How does a protein grip a surface made largely of small, nonpolar side chains, with charged groups scattered among them? That is the problem posed by this site on an ABM domain-containing protein from Actinomycetes, where helices meet a loop and strands. Our binder is a nanobody, numbered sequentially along its chain, as is the target. The structures are computer-generated, and every effect on binding is predicted by evaluating them rather than measured.

Target: MAVVRTTRFQVDPEVVDEFLRRRAVMIDTLRQAFPGLVQARLARVDERTWVDTWLWESAEHVQAALGGAATIPAVPAAFELVSDAEAEQAEVVDAR

Starting nanobody: QVQLQESGGGSVQAGGSLKLSCAASGRTLRIFGFGWFRQAPGQDREFVATIFFRRFINYADSVKGRFTISRDNAKNTGYLQMNSLKPEDTAVYYCAAVVRDKDDEKPTDTYWGQGTQVTVSS

A model of the two together, with the target as the first chain:
Amino acid sequence: MAVVRTTRFQVDPEVVDEFLRRRAVMIDTLRQAFPGLVQARLARVDERTWVDTWLWESAEHVQAALGGAATIPAVPAAFELVSDAEAEQAEVVDAR
Amino acid sequence: QVQLQESGGGSVQAGGSLKLSCAASGRTLRIFGFGWFRQAPGQDREFVATIFFRRFINYADSVKGRFTISRDNAKNTGYLQMNSLKPEDTAVYYCAAVVRDKDDEKPTDTYWGQGTQVTVSS
């Protein structure tokens, strides 16, 4: 069963370009290391607030990625530019 | 250099509780988060729980509802409260932390402790 993992967080407007660059490296690295990430979509809510939506093939794929992410330097590098992060995970029940 | 020291491991009977601690040492640290991982003999290391920032918490499905991760920023310490322990929880438990050492020119990185044994008997 596919799942969506949504993260809401803050990024200082002055470092948005650098954050986007680090996020791209993190996603590329995660995709090379772990199967199952279908899509990552980043949306801006306001000047500082962002929502990042990651579609995974299954909850098992998410668990594996969470287990390995701590060993990937690109992950802490992206975290450095983010604050007040919260996440939710939900099962996909309809997609069009 | 950042060093992590786990404590609180030991032996307990099934149904019991233990609380693990992970103290990070260094002069001026910014700690983004803590993680707990475990490894039983002959098995791959398994993710247990992570806490980042104030509320960014994740649990492995096998421990959800029984384990609680927390942190005390004033003490640079992460915690794992383990309740309703089962023999399957027997493993060496490792702490990880994502840290920037402000007195060091190193970038933000993940540091690991040496592990603490948890043994749950029937």

Each trial mutates the incumbent, the best design so far, and is compared with it. Mutations are always in the binder.

## Trial 1

With Phe32→Asn in CDR1 and Phe52→Tyr in CDR2, the modelled interface deteriorates. The original rings lie against target Glu80 and Phe79, respectively, and the variant cannot be placed reliably. Added polarity may be the cost, though either mutation could be responsible.

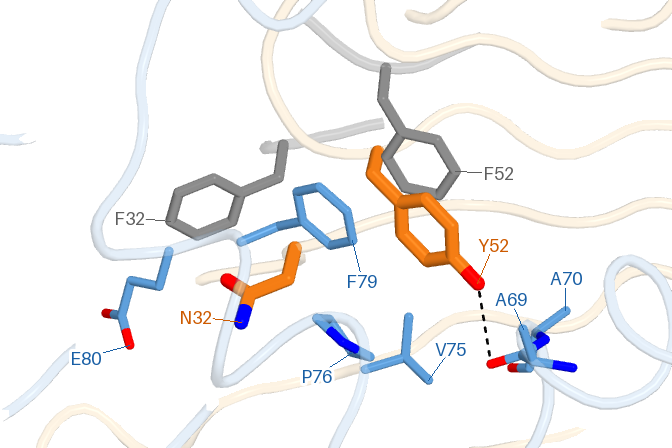
Phe32→Asn and Phe52→Tyr near target Phe79 and Glu80, with old side chains gray, new ones orange and target residues blue. Only one of the repeated predictions is pictured each time, with dashes for its possible hydrogen bonds; the text goes by what most predictions agree on, which may be fewer bonds.

## Trial 2

Asp109→Glu, in CDR3, is predicted to diminish binding. The aspartate has no stable target contact, yet lengthening it leaves the binding geometry uncertain. The contacts offer no explanation.

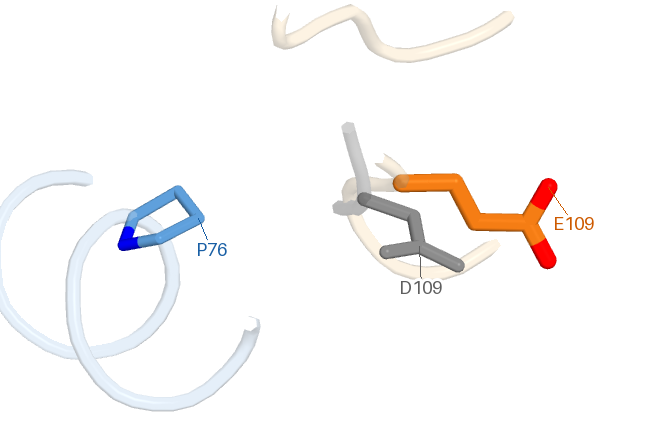
Asp109→Glu with target Pro76.

## Trial 3

Pro107→Glu, also in CDR3, weakens the modelled interaction. The proline has no lasting contact to lose, but the variant finds no dependable orientation. Perhaps the ring's backbone restraint helps this version of the loop.

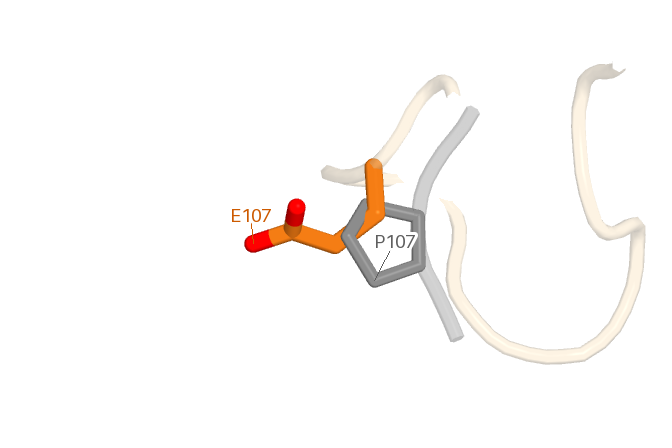
Pro107→Glu laid onto the incumbent's pose, with no target residue close enough to draw.

## Trial 4

Arg54→Val in CDR2, together with Asp109→Glu, is predicted to be damaging. Neither original residue holds the target steadily, and the variant's placement is unreliable. Asp109→Glu is unfavorable alone, so we learn little about the valine.

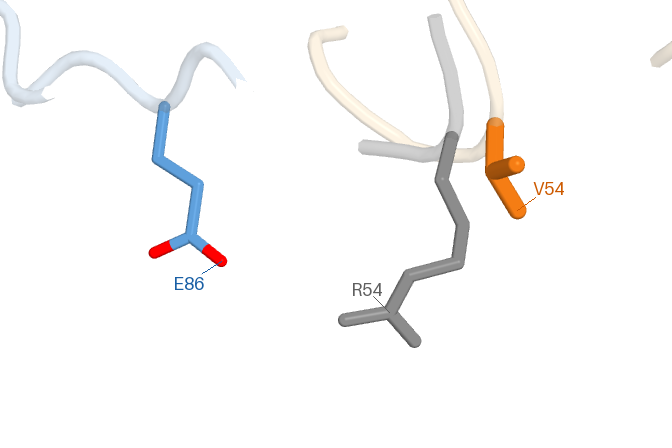
Arg54→Val laid onto the incumbent's pose, with target Glu86.

## Trial 5

Arg30→Leu in CDR1 and Phe56→Tyr in CDR2 are predicted to be tolerated. The leucine gives up arginine's glancing contact with target Glu80. The tyrosine covers target Phe79, Ala85 and Ala87 just as phenylalanine does, suggesting room for a hydroxyl. Without a gain, the incumbent stays.

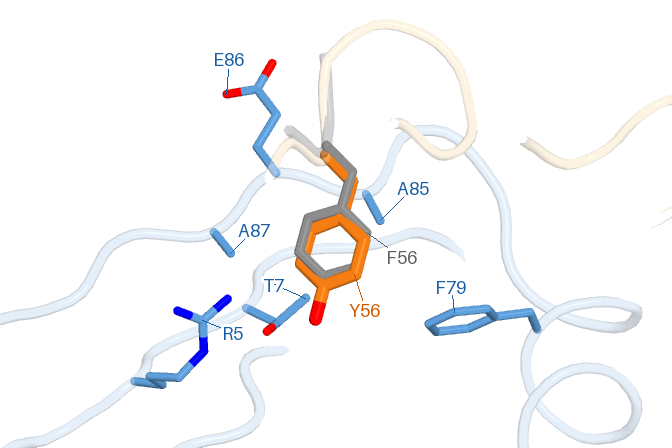
Phe56→Tyr among target Phe79, Ala85, Glu86 and Ala87.

## Trial 6

Three CDR2 mutations, Phe53→Tyr, Arg55→Gly and Phe56→Leu, leave predicted binding about level. Position 53 lets go of target Phe79, Val82, Ser83 and Ala85, position 55 loses its salt bridge to target Glu86, and Leu56 keeps Phe79 and Ala85.

The binder shifts, however, bringing its Phe37, Thr50 and Phe52 against target Thr71, Ala70 and Val75, respectively. These contacts may offset the losses. We keep the incumbent.

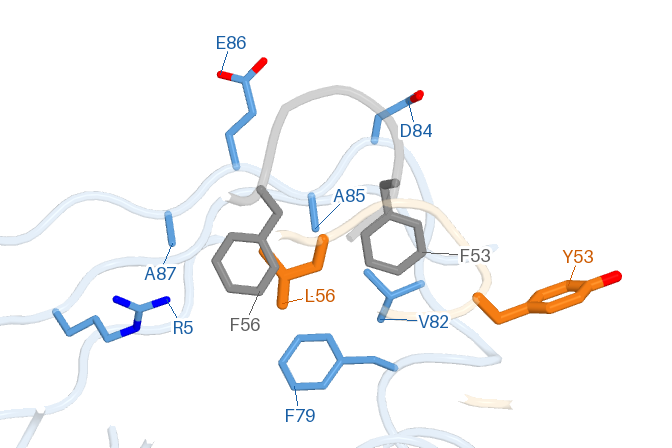
Phe56→Leu and Phe53→Tyr near target Phe79, Val82, Ala85 and Ala87.

## Trial 7

Val98→Trp, in CDR3, makes little difference to the modelled interaction and is not retained. Like valine, tryptophan rests against target Pro76. It also reaches target Ala70 and hydrogen-bonds to its backbone, so extra contact need not mean extra predicted affinity.

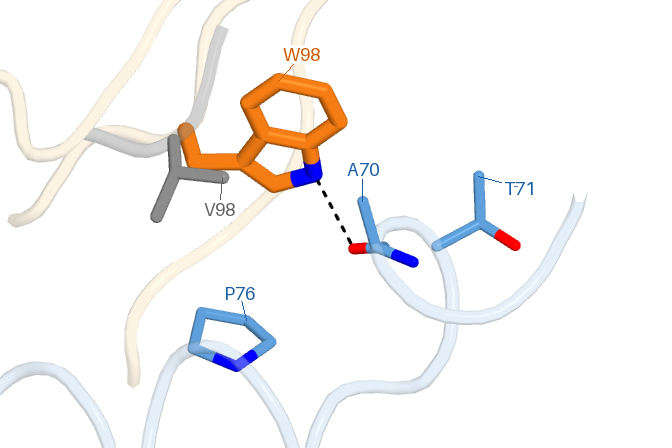
Val98→Trp beside target Ala70, Thr71 and Pro76.

## Trial 8

Phe53→Glu, Arg54→Tyr and Tyr59→Phe, all in CDR2, are predicted to diminish binding sharply. The variant has no trustworthy docking geometry. Charge at position 53, where the ring meets target Phe79, Val82 and Ala85, is a plausible culprit. Arg54 has no stable contact and Tyr59 only brushes target Gln63, but their replacements cannot be excluded.

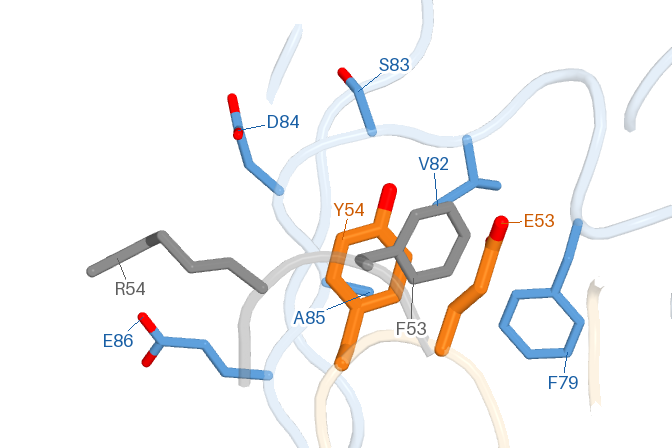
Phe53→Glu and Arg54→Tyr near target Phe79, Val82, Ser83 and Glu86.

## Trial 9

With Ile31→Val and Gly33→Leu in CDR1, plus Thr108→Pro in CDR3, the modelled interface improves. Position 31 stays out of contact. Leu33 supplies a nonpolar side chain where there was none, meeting target Ala70 and Pro76. Pro108 trades threonine's Pro76 contact and Glu80 hydrogen bond for a place against target Pro73.

The binder resettles: its Phe52 gains target Val75 and Pro76, while its Phe53 leaves Phe79. Fuller coverage of the nonpolar helical surface probably helps, though no mutation is isolated. All three enter the new incumbent.

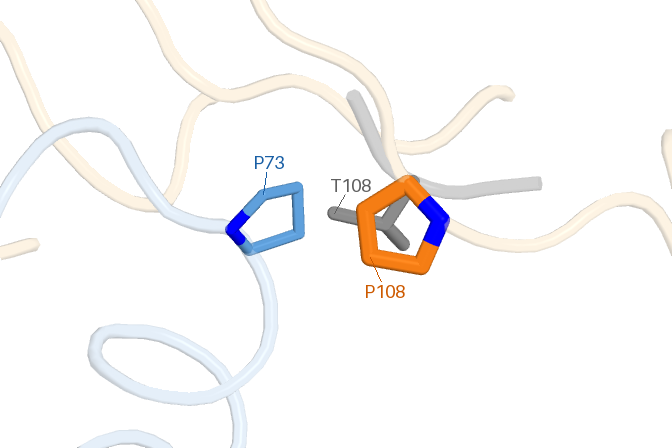
Thr108→Pro beside target Pro73, with the old binder laid onto the new pose.

## Trial 10

Asn58→Tyr in CDR2 and the reversion Pro108→Thr make the modelled interaction much weaker. Asn58 hydrogen-bonds to target Arg5 and touches Leu66, whereas tyrosine lies against Gln63 and Gly67. Position 108 moves from target Pro73 back to Pro76. As the binder shifts, its framework Phe37 and Phe47 lose target Gly67 and Leu66, respectively. The larger ring may disturb the whole fit, although the reversion could share the blame.

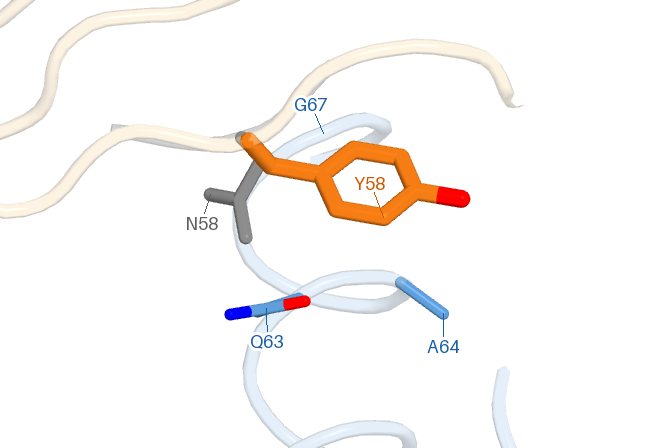
Asn58→Tyr near target Gln63, Ala64 and Gly67, with the old binder laid onto the new pose.

## Trial 11

Leu33→Val with Phe52→Gln is predicted to be damaging. Valine still reaches target Ala70 and Pro76, but glutamine merely grazes Val75, Pro76 and Phe79, where phenylalanine sits snugly. The same framework contacts are lost again. A polar amide is probably a poor substitute for a ring on this hydrophobic patch, though the shorter valine may contribute.

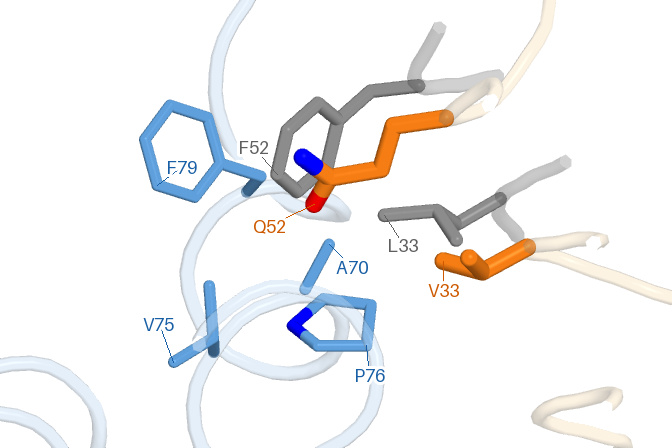
Phe52→Gln and Leu33→Val facing target Ala70, Val75, Pro76 and Phe79.

## Trial 12

Thr28→Gly in CDR1 and Pro107→Glu are predicted to boost binding greatly, and both pass into the new incumbent. Neither position contacts the target steadily, before or after. Binder Leu33 gains target Ala69 and binder Arg54 slips off Ser83, which hardly explains so large an effect.

Recall that Pro107→Glu is unfavorable in the starting design. Its effect may depend on its new neighbor, Pro108, or Gly28 may outweigh it.

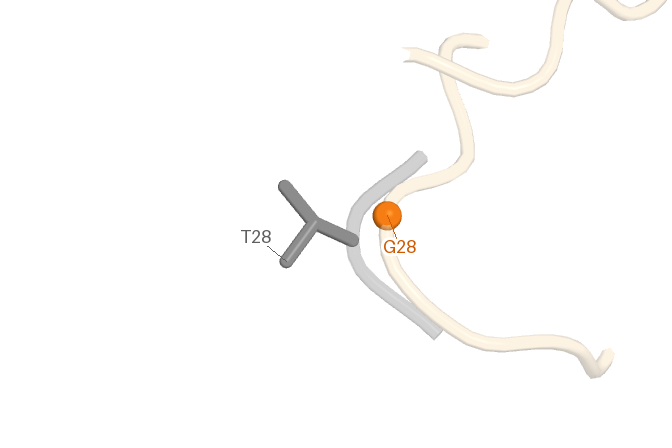
Thr28→Gly, with no target residue close enough to draw.

## Trial 13

Under Arg54→Glu and the CDR3 mutation Thr110→Ser, the modelled interface deteriorates markedly. In this incumbent, Arg54 hydrogen-bonds to the backbone of target Glu80. Glutamate makes no stable contact and may be repelled by that acidic neighborhood. Thr110 both touches target Ala70 and hydrogen-bonds to its backbone, while serine, lacking the methyl, bonds to the Thr71 backbone instead. Either change could matter.

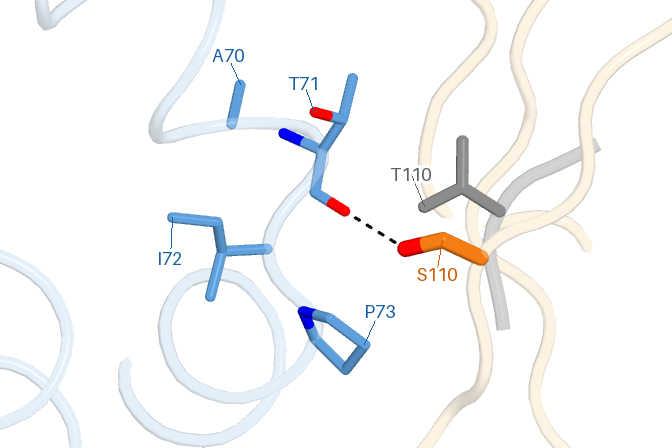
Thr110→Ser beside target Ala70, Thr71 and Pro73.

## Trial 14

Phe32→Trp, Phe53→Leu and Thr110→Leu are predicted to be severely damaging. No reliable arrangement emerges. Phe53 by now only skims target Glu80, so suspicion falls elsewhere: tryptophan may crowd the place Phe32 occupies against target Pro76 and Glu80, and leucine lacks the hydroxyl Thr110 can offer to Ala70.

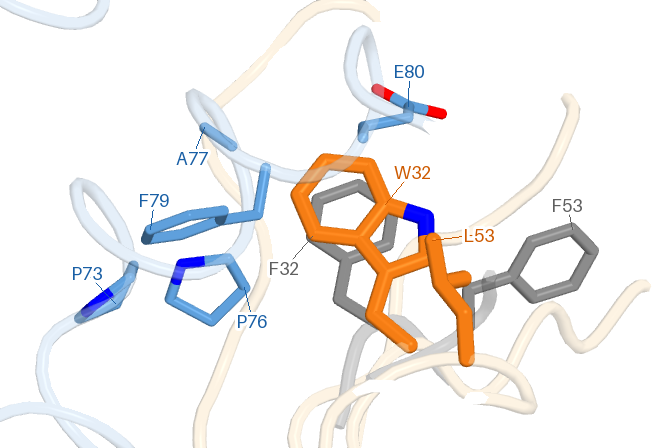
Phe32→Trp and Phe53→Leu near target Pro76, Phe79 and Glu80.

## Trial 15

Combining Phe53→Arg with Ala96→Phe and Val98→Glu in CDR3, we get a far weaker modelled interaction. Again the complex is too uncertain to read. Val98 nestles among target Ala70, Pro73 and Pro76, where a carboxylate would probably lose water without finding a partner. A ring in place of Ala96, which just reaches Ala70, might add crowding, and the arginine's share is unknown.

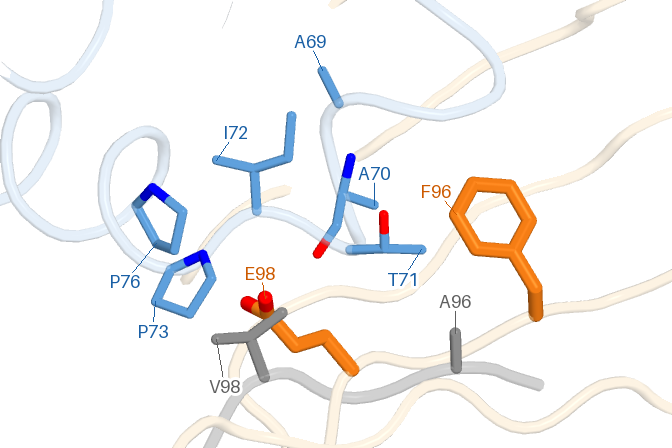
Val98→Glu and Ala96→Phe near target Ala70, Pro73 and Pro76.

## Trial 16

Phe32→Gly, Leu33→Gly and Thr110→Leu are predicted to diminish binding substantially. The glycines abandon the CDR1 side-chain contacts with target Ala69, Ala70, Pro76 and Glu80. Leu110 touches target Thr71 but forfeits the hydrogen bond to Ala70. Binder Arg30 also loses a salt bridge to Glu80, and one gained by binder Arg100 apparently cannot make up for all this.

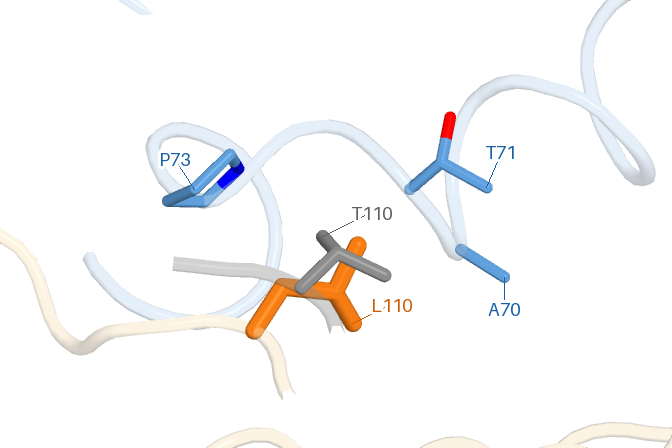
Thr110→Leu beside target Ala70, Thr71 and Pro73.

## Trial 17

Phe32→Leu alone is predicted to be advantageous, giving us a new incumbent. Leucine preserves the contacts with target Pro76 and Glu80, while binder Arg100 gains a salt bridge to Glu80 and binder Arg54 regains Ser83. A smaller nonpolar side chain may let these neighbors settle better. Because the mutation stands alone, we can credit it.

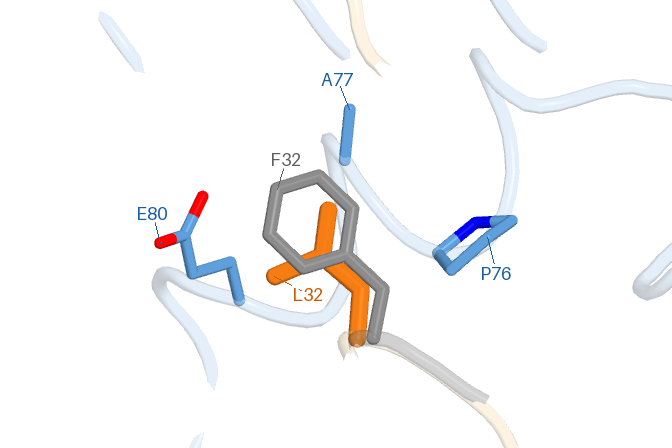
Phe32→Leu beside target Pro76, Ala77 and Glu80.

## Trial 18

Arg54→Tyr is predicted to be tolerated, with no gain to displace the incumbent. Arginine's hydrogen bond to the target Glu80 backbone and its contact with Ser83 give way to light touches on Phe79, Glu80, Val82 and Ser83. Binder Trp112 also picks up target Thr71. Positive charge at position 54 thus seems dispensable.

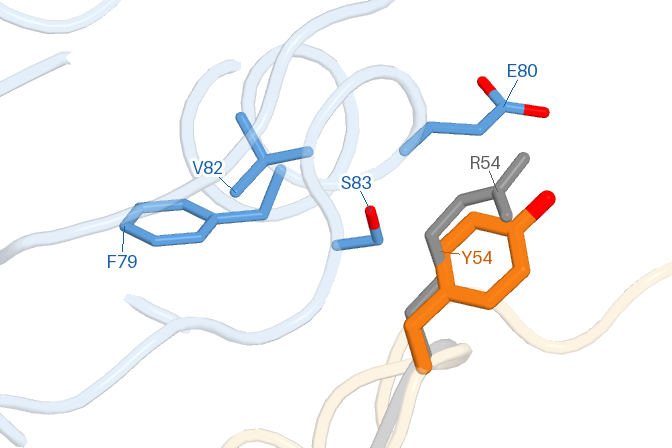
Arg54→Tyr near target Phe79, Glu80, Val82 and Ser83.

## Trial 19

With Arg100→Tyr in CDR3, the modelled interface deteriorates. Arginine forms a salt bridge with target Glu80 despite lying near the like charge of target Arg22, whereas tyrosine holds no steady contact. Binder Leu33, Phe37 and Val98 also lose contacts at target Ala69 or Ala70, with some new ones forming at Thr71. The arginine's attraction seems worth the nearby repulsion.

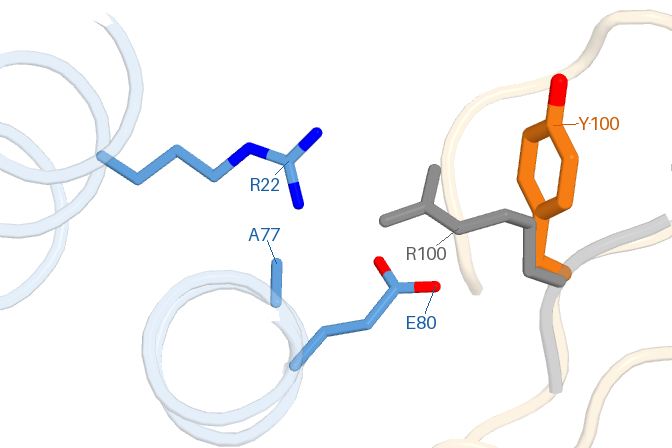
Arg100→Tyr near target Arg22, Ala77 and Glu80.

## What this target wants

The best design is the incumbent from trial 17, carrying Thr28→Gly, Ile31→Val, Phe32→Leu, Gly33→Leu, Pro107→Glu and Thr108→Pro. Its interface is modelled with confidence, and its predicted binding is far stronger than that of the starting design.

Final nanobody: QVQLQESGGGSVQAGGSLKLSCAASGRGLRVLLFGWFRQAPGQDREFVATIFFRRFINYADSVKGRFTISRDNAKNTGYLQMNSLKPEDTAVYYCAAVVRDKDDEKEPDTYWGQGTQVTVSS

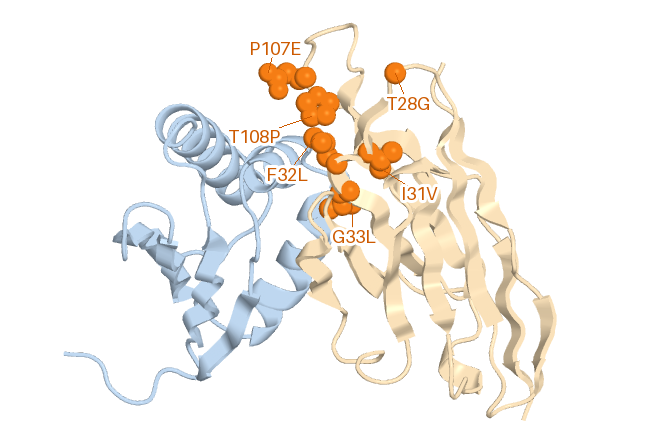
The whole final complex, with the target pale blue, the binder pale orange and side chains that differ from the start as orange spheres.

The predictions favor nonpolar cover over the target's helical surface. Binder Leu32, Leu33, Phe52, Val98 and Pro108 share the patch formed by target Ala69, Ala70, Pro73, Val75, Pro76 and Phe79, with leucine preferred to phenylalanine at 32. Binder Phe37 and Phe47 extend that cover to target Leu66 and Gly67. Binder Phe56 lies over target Phe79 and Ala85 through Ala87, and its position appears to accept other aromatic or aliphatic side chains.

Around this core, the predictions favor well-placed polar partners: binder Arg100 for target Glu80, Asn58 for Arg5, and Thr110 for the Ala70 backbone. The binder's arginines at 30 and 54 also engage Glu80, but seem more replaceable.

They disfavor losing Arg100 and, on the less certain evidence of combined mutations, polar replacements at 52, acids at 53, 54 or 98, a bulky ring at 58, and stripping 32 and 33 to glycine. Even positions without target contacts, such as 107 and 109, can change predicted binding, so each mutation needs judging in the design that will carry it.